The target is a bacterial Rieske (2Fe-2S) protein.

Target sequence: MPEREKHWMRDFPAPSDEDSYVTRREFTKFLGLTSLAFFIGTLAAAGRKLWKSFAERQAPPLAVAAADELPVGGFKLFNYPAPDDHCILLRLDETKFVAFDQHCTHLACPVVFDAAKRQLACPCHKGFFDAEDGRVLAGPAKRPLTRLAVSIRDRRVWAELSAEERA

Starting binder, a nanobody numbered sequentially along its chain: QVQLQESGGGLVQPGGSLRLSCAASGSSNDYNIMGWYRQTPGNQRELVATITDGGGTRYADSLKGRFTISRENAENTVYLQMNSLKPEDTAIYYCKYVILRETNLADEYWGQGTQVTVSS

Backbone model:
Amino acid sequence: MPEREKHWMRDFPAPSDEDSYVTRREFTKFLGLTSLAFFIGTLAAAGRKLWKSFAERQAPPLAVAAADELPVGGFKLFNYPAPDDHCILLRLDETKFVAFDQHCTHLACPVVFDAAKRQLACPCHKGFFDAEDGRVLAGPAKRPLTRLAVSIRDRRVWAELSAEERA
Amino acid sequence: QVQLQESGGGLVQPGGSLRLSCAASGSSNDYNIMGWYRQTPGNQRELVATITDGGGTRYADSLKGRFTISRENAENTVYLQMNSLKPEDTAIYYCKYVILRETNLADEYWGQGTQVTVSS
């Protein structure tokens, strides 16, 4: 009967008193290191999620219209980069497409295109902007309309944030 | 690099018809517009008609219904059918080819012009 305890101890290798002290100290270090590793891993994962969220705000180009869709003097409203970001695409002549944030730079009223005058008019405070470059022509606004970059590819008109807006 | 070859001009009686053609060499896959302009001595060139590579057309208001623009994309050739010609239509007719590059910049090319004369 006394040999049963020795057999049991062989199957479960427990440290001796000297091994036990060293093993407990090393086990505590292991727990500390693994806990720190989990903490750092959690911070790295959260940091990657925050970085991905931030990078997703760098919206890709949007195809707004087919090039033939707009007549000269026509316009098309669209949302970019987000659904609440209202924009307007203009065709000023057969070769000139321009796009702007539709919000007046004074108090964010939506501007309206006047093709005959080649102007964007803010109805709220009688603001006027040049349709070619968005500069202020009259009214209380202090800065031009935000201009989007426009490219023509695959018979489509693409809009994207300008290099200045992305910086 | 783009060269335009115009043809079909000439002398015609009032009420007659002519068909102008213009072939563009040096093709591009970019969006492009072809058209016809005309010029009388001492005046600026004026729009007659344009057509996009998708078939969208535009005419000067005074010429609507008498002139028809059409296009053969496979040959990069534009045609102007001029009907019910009047002495006032006497001018040099210029072909225009416009490439709208991906950068949203336009490259414009003009032909040498072809004379259309409608005798009184």

All structures and binding effects here are predicted rather than measured, and may be mistaken.

Round 1 makes Thr52→Asn/Gly56→Thr in the binder's CDR2, where Thr52 hydrogen-bonds to target Asp68 and Gly56 grazes it. The predicted verdict is a badly impaired binder. The variant has no reliable docked position, so its contacts cannot be read. Either edit might crowd the loop around Asp68, and the starting design remains the running best.

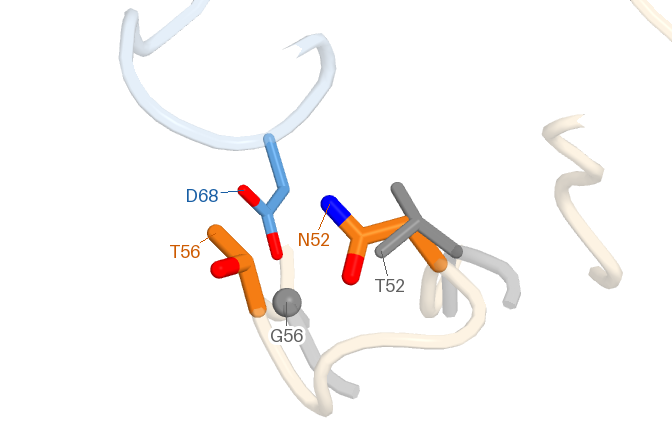
Thr52→Asn/Gly56→Thr beside target Asp68, with old side chains in gray, new ones in orange and target residues in blue. In every panel, a dashed line is a polar contact in that particular model; the discussion ignores those that don't recur across predictions.

Round 2 tries Thr52→Arg/Asp53→Ala/Gly54→Arg/Asn104→Leu. Thr52 and the Gly54 backbone hydrogen-bond to target Asp68, while Asp53 sits near that like charge and forms a salt bridge with target Arg155. In CDR3, Asn104 bonds to the backbone of target Phe97 and rests on Val150. Against the running best, the prediction is far worse. No convincing complex emerges. Arginines might seem suited to Asp68, but they could also repel nearby Arg155.

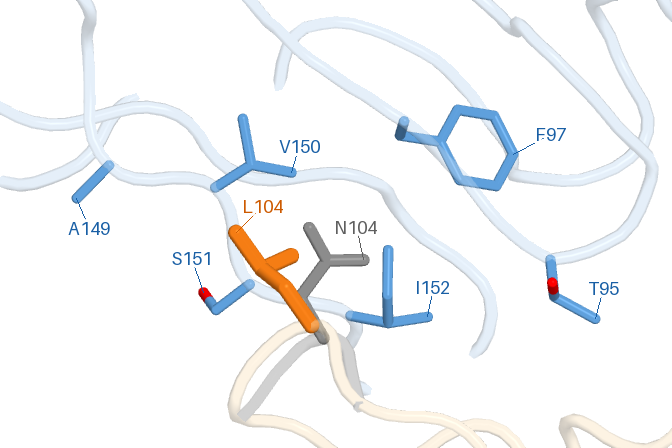
Asn104→Leu laid onto the earlier design's pose, near target Phe97, Val150 and Ile152.

Round 3 combines Asn29→Phe/Asp53→Glu/Gly54→Ser/Gly56→Tyr. The backbone of Asn29, in CDR1, bonds to target Arg155, Asp53 pairs with that arginine, and both glycines lie by target Asp68. Evaluated for predicted binding, the set is strongly unfavorable. Its placement is uncertain. Glutamate preserves the charge at 53, but its extra length, or the added bulk elsewhere, may not fit.

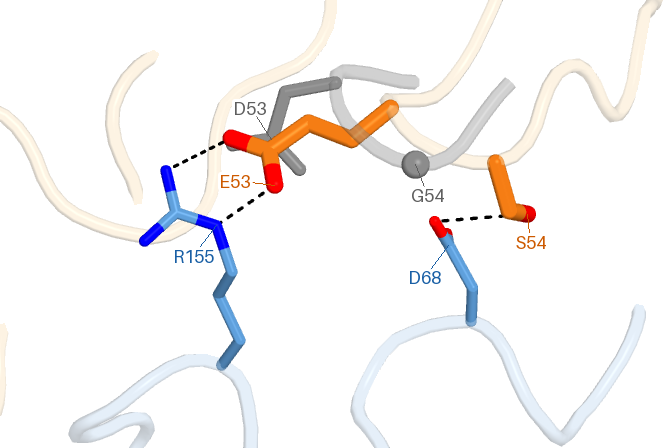
Asp53→Glu/Gly54→Ser with target Asp68 and Arg155.

Round 4 makes Asp53→Ser/Leu100→Ile. Asp53 supplies the salt bridge to target Arg155, and Leu100, in CDR3, lies against target Thr95, Phe97 and Ile152. Introduced into the running best, the pair produces a large predicted loss in binding. There is no dependable model of the complex. Serine cannot make the salt bridge and isoleucine branches closer to the backbone, so either could be responsible.

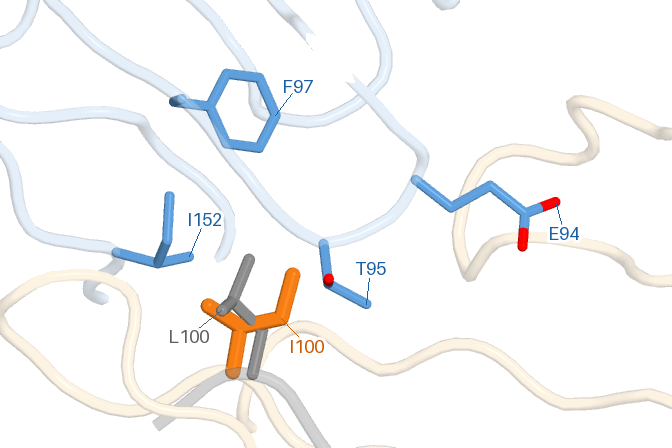
Leu100→Ile among target Glu94, Thr95, Phe97 and Ile152.

Round 5 enlarges side chains with Tyr31→Trp/Leu100→Phe. Tyr31, in CDR1, rests on target Ala67 and Asp68 and hydrogen-bonds to Asp68 and Arg91, while Leu100 occupies the patch around target Phe97. The computed verdict is a severely impaired binder. It does not dock convincingly. Tryptophan lacks tyrosine's hydroxyl and needs more room, a plausible cause, although this pair cannot separate it from the phenylalanine.

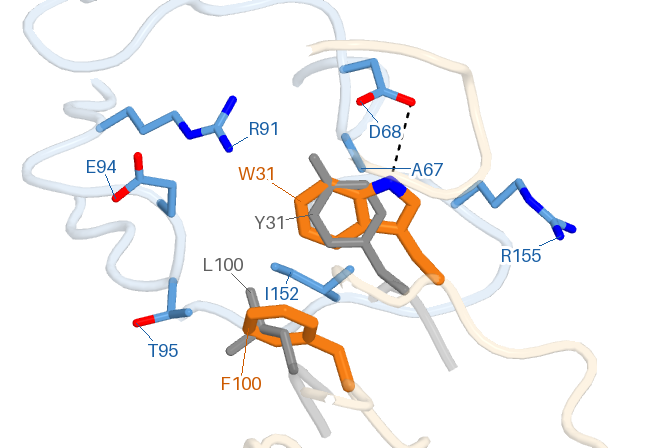
Tyr31→Trp/Leu100→Phe with target residues including Asp68, Arg91, Thr95 and Ile152.

Round 6 stays within CDR3 for Val98→Ile/Leu100→Tyr. Val98 only brushes target Thr95, which Leu100 contacts along with Phe97 and Ile152. The variant is predicted to be much worse than the running best. No trustworthy pose results. One possibility is that tyrosine brings a hydroxyl into a largely nonpolar patch with no partner for it.

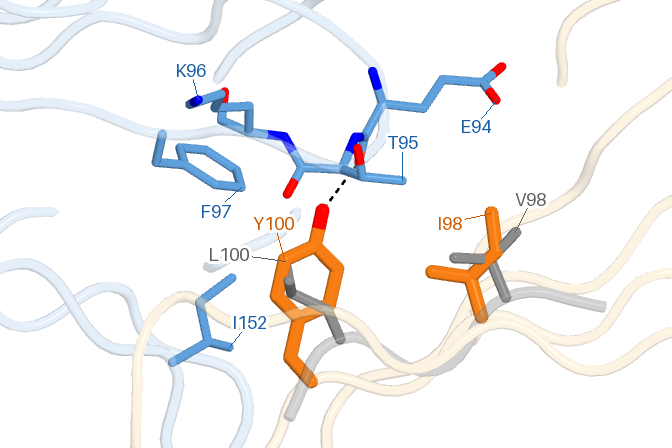
Val98→Ile/Leu100→Tyr beside target Glu94, Thr95, Phe97 and Ile152.

Round 7 introduces Asp30→Glu/Tyr31→Trp/Asn32→Tyr/Gly54→Asn. In CDR1, the Asp30 backbone bonds to target Arg155, Asn32 skims it, and Tyr31 engages target Ala67, Asp68 and Arg91. The Gly54 backbone bonds to Asp68. The computed call on binding is strongly unfavorable. The binder again lacks a credible position. Trp31 is shared with round 5, which raises suspicion without isolating it.

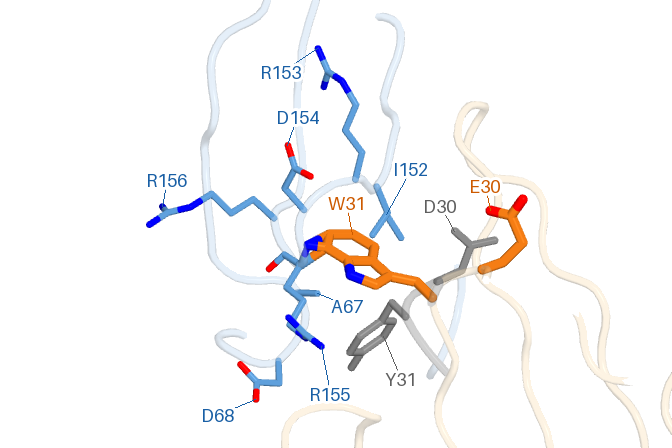
Asp30→Glu/Tyr31→Trp near target Ala67, Asp68, Ile152 and Arg155.

Round 8 tests Asn32→Tyr/Arg101→Asp. Both old residues are peripheral, Asn32 just reaching target Arg155 and Arg101, in CDR3, just reaching target Ile152. Together the edits bring a steep predicted drop in binding. No reliable pose is found, and such faint contacts do not explain why. These residues may help shape the binder's own loops.

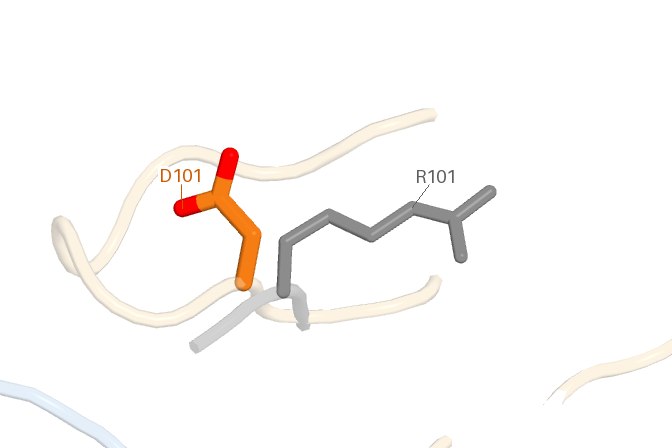
Arg101→Asp, with no target residue close enough to be drawn.

Round 9 makes the lone edit Gly54→Met, at the CDR2 position whose backbone hydrogen-bonds to target Asp68. The predicted verdict is an improved binder. Methionine lies against target Asp68 and Arg155, the Gly56 backbone takes over the bond to Asp68, and binder Asp53 no longer sits close to that like charge. A flexible, uncharged side chain probably adds packing while easing repulsion. Arginine, serine and asparagine were tried here only alongside other edits, so their own effects are unknown. Met54 is carried forward.

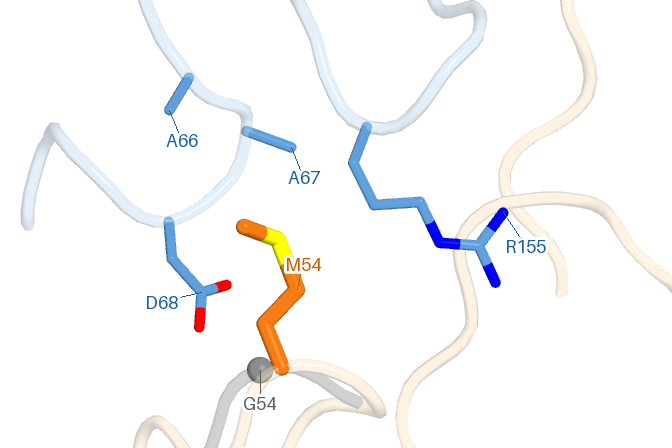
Gly54→Met with target Ala66, Ala67, Asp68 and Arg155.

Round 10 tries Thr52→Ile/Arg101→Gln. Thr52 now both touches and hydrogen-bonds to target Asp68, and Arg101 lies at the edge of target Ile152. Compared with the new running best, predicted binding is far worse. The complex cannot be modelled with confidence. Isoleucine removes the hydroxyl that serves Asp68, a likely cost, though losing Arg101 may also matter.

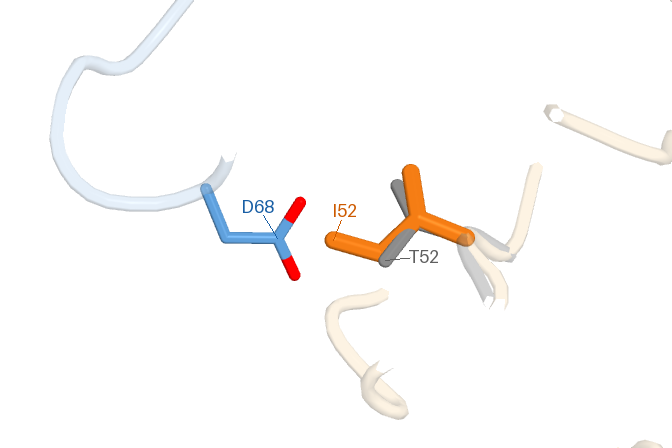
Thr52→Ile laid onto the earlier design's pose, beside target Asp68.

Round 11 makes Gly55→Pro, at a CDR2 residue in only glancing contact with target Asp68. The predicted effect on binding is judged unfavorable. Proline makes no more contact than glycine, while target Ile152 gains packing from binder Tyr31 and loses it from Glu102. That exchange does not clearly explain the decline, but proline may restrict a turn that needs glycine's freedom.

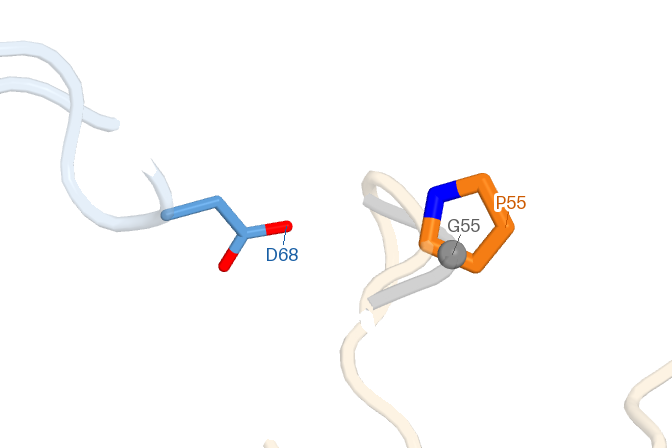
Gly55→Pro near target Asp68.

Round 12 combines Asp30→Leu/Leu100→Phe/Thr103→Asp/Asn104→Ala. Asp30 bonds through its backbone to target Arg155, and Leu100 rests on target Thr95, Phe97 and Ile152. Thr103 grazes target Val150, while Asn104 leans on Val150 and bonds to the Phe97 backbone. Added to the running best, the set yields a predicted gain in binding.

Leu30 keeps the backbone bond, Phe100 keeps leucine's partners, and Asp103 stays peripheral. Ala104 gives up its hydrogen bond but fits against target Val150, Ser151 and Ile152. Binder Tyr37 and Lys96 pick up target Glu94 as Thr50 releases it, and Tyr31 loses its bond to Asp68 while replacing Glu102 in packing against Ile152. A closer nonpolar fit of CDR3 may explain the gain, though no edit can claim it alone. Phe100 is evidently tolerated here, adding to the suspicion of Trp31 in round 5. All four edits are kept.

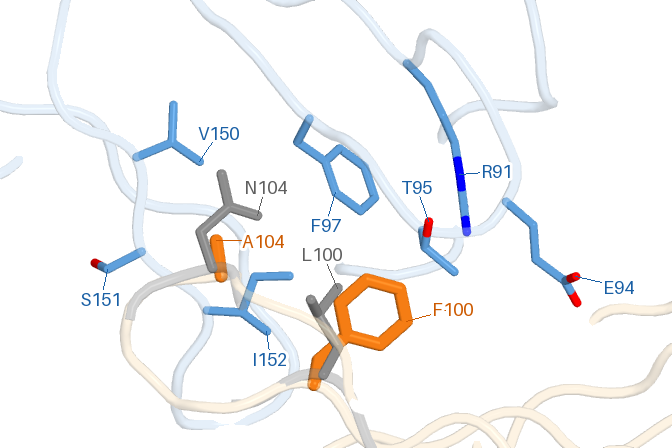
Leu100→Phe/Asn104→Ala with target residues including Thr95, Phe97, Val150, Ser151 and Ile152.

Round 13 tests Tyr31→Ile/Ile33→Thr/Phe100→Asn/Glu108→Tyr. Tyr31 covers target Ala67, Asp68 and Ile152, and Ile33 brushes target Arg91 and Glu94. Phe100 fills the patch by target Phe97, and Glu108 touches target Thr95. The verdict from prediction is a greatly impaired binder. It has no dependable pose. Removing the aromatic rings at 31 and 100 probably strips away much of the packing.

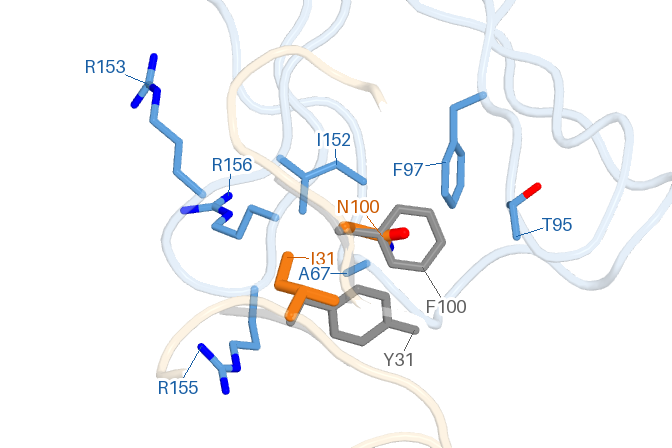
Tyr31→Ile/Phe100→Asn laid onto the earlier design's pose, near target Ala67, Phe97, Ile152 and Arg155.

Round 14 makes the conservative pair Thr52→Ser/Val98→Ile. Thr52 contacts and hydrogen-bonds to target Asp68, while Val98 hardly reaches target Thr95. Set against the running best, the prediction is better. Serine retains the bond with less bulk, and isoleucine now rests on target Glu94 and Thr95. Binder Tyr31 trades packing on Asp68 for a hydrogen bond to it, and Thr50 and Arg58 engage Glu94 as binder Lys96 lets go.

Trimming one side chain and extending the other may let the binder seat more closely, though their shares are unknown. Ile98's acceptance here points toward Tyr100 as the trouble in round 6, albeit in a different background. Both edits join the running best.

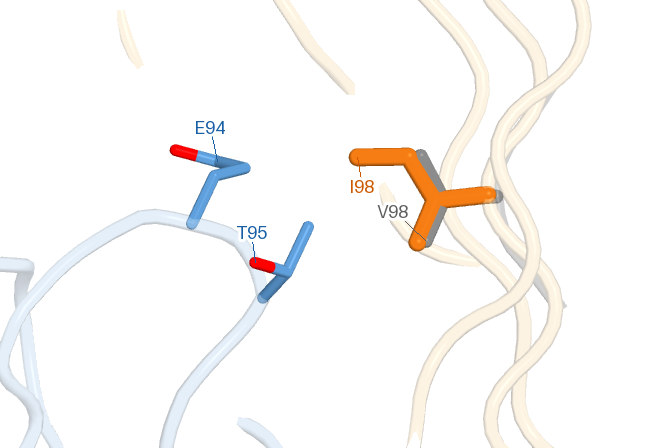
Val98→Ile against target Glu94 and Thr95.

Round 15 tries Leu30→Trp, where leucine bonds to target Arg155 through its backbone. Assessed for predicted binding, the edit is unfavorable. That bond survives, but the large ring adds no contact. Binder Thr50 loses its bond to target Glu94, and Glu102 and Ala104 lose packing on target Arg153 and Ser151, respectively. The bulk may be nudging the whole binder out of position.

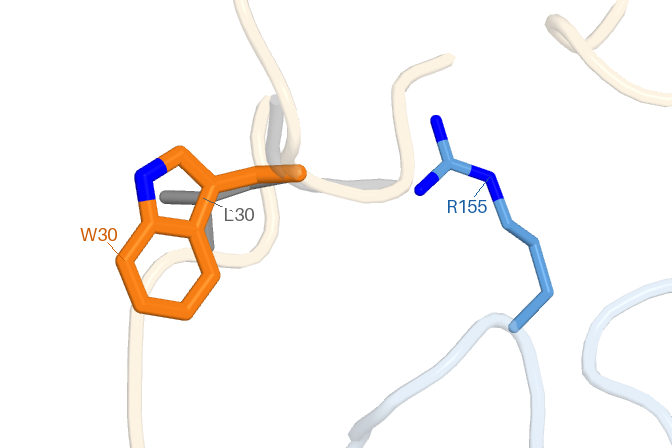
Leu30→Trp beside target Arg155.

Round 16 pairs Leu30→Phe/Phe100→Thr. Leu30 makes its backbone bond to target Arg155, and Phe100 lies on target Thr95, Phe97 and Ile152. In the running best, these edits cause a large predicted loss of binding. Phe30 keeps the bond, but Thr100 no longer reaches Phe97. Binder Ile98 comes away from target Glu94 and Ala104 from Val150 and Ile152, although Tyr31 gains a bond to target Arg91. Threonine seems too small to support CDR3, and the ring at 30 may add to the cost.

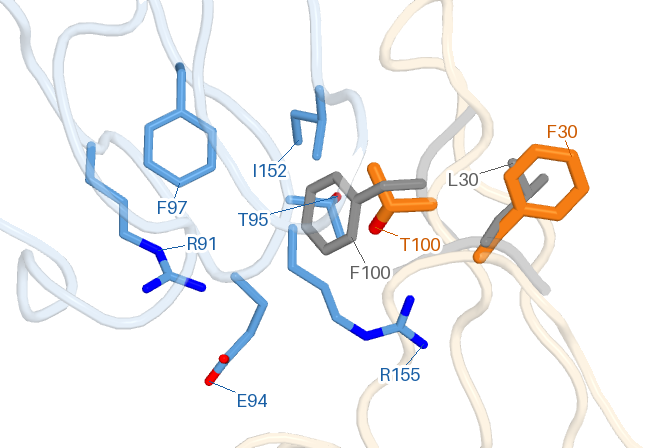
Leu30→Phe/Phe100→Thr with target residues including Thr95, Phe97, Ile152 and Arg155.

Round 17 makes Thr50→Asn, at a CDR2 residue that hydrogen-bonds to target Glu94. The predicted verdict is a roughly equivalent binder. Asparagine makes the same bond, while binder Ile98 loses its packing on Glu94. Either small hydrogen-bond donor appears adequate, and the running best keeps threonine.

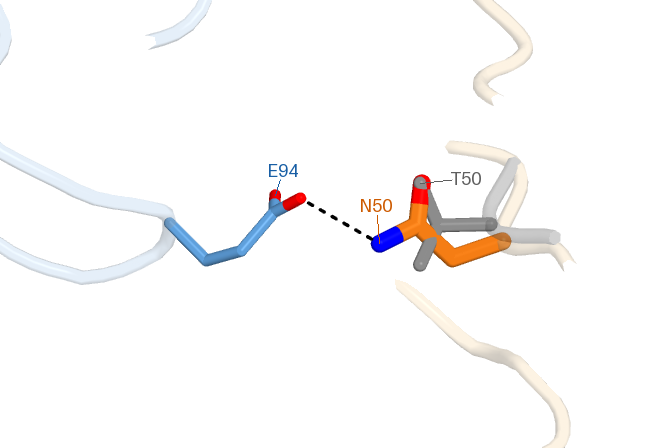
Thr50→Asn next to target Glu94.

Round 18 tests Tyr31→Asn/Arg58→Leu. Tyr31 lies against target Ala67, Ile152 and Arg155 and bonds to Asp68. Arg58, in CDR2, touches target Val72 and forms a salt bridge with Glu94. Relative to the running best, the variant is predicted to fare far worse. No credible complex remains. Asparagine cannot cover the ring's surface and leucine cannot pair with a carboxylate, so both edits plausibly contribute.

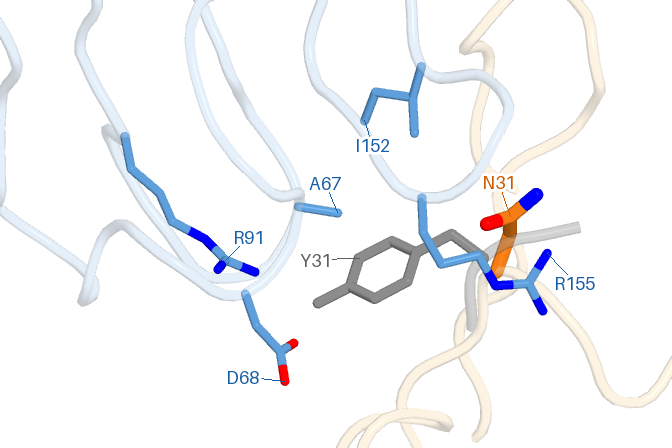
Tyr31→Asn laid onto the earlier design's pose, among target Ala67, Asp68, Arg91, Ile152 and Arg155.

The best design overall comes from round 14 and carries Asp30→Leu/Thr52→Ser/Gly54→Met/Val98→Ile/Leu100→Phe/Thr103→Asp/Asn104→Ala. It is predicted to bind far better than the start, with a confidently modelled interface.

Final sequence: QVQLQESGGGLVQPGGSLRLSCAASGSSNLYNIMGWYRQTPGNQRELVATISDMGGTRYADSLKGRFTISRENAENTVYLQMNSLKPEDTAIYYCKYIIFREDALADEYWGQGTQVTVSS

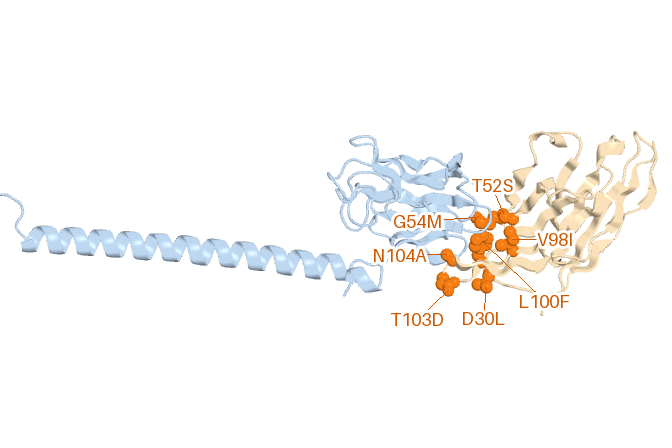
The whole final complex, with the target in pale blue, the binder in pale orange and side chains that differ from the start as orange spheres.

Around target Asp68 and Arg155, the predictions favor tyrosine at binder position 31, a small hydroxyl side chain at 52, aspartate at 53 and methionine at 54, supported by backbone bonds from 29, 30 and 56. Target Glu94 is served by a small hydrogen-bond donor at binder position 50 and arginine at 58. The patch from target Thr95 and Phe97 across to Val150 and Ile152 favors nonpolar shapes, with binder Ile98, Phe100 and a compact Ala104, while binder Glu102 pairs backbone to backbone with Ile152.

The predictions argue most directly against tryptophan at binder position 30 and proline at 55, each tested alone. Evidence from combined edits also discourages replacing Tyr31, Asp53, Arg58 or Arg101, enlarging residue 52, and putting a small or polar side chain at 100.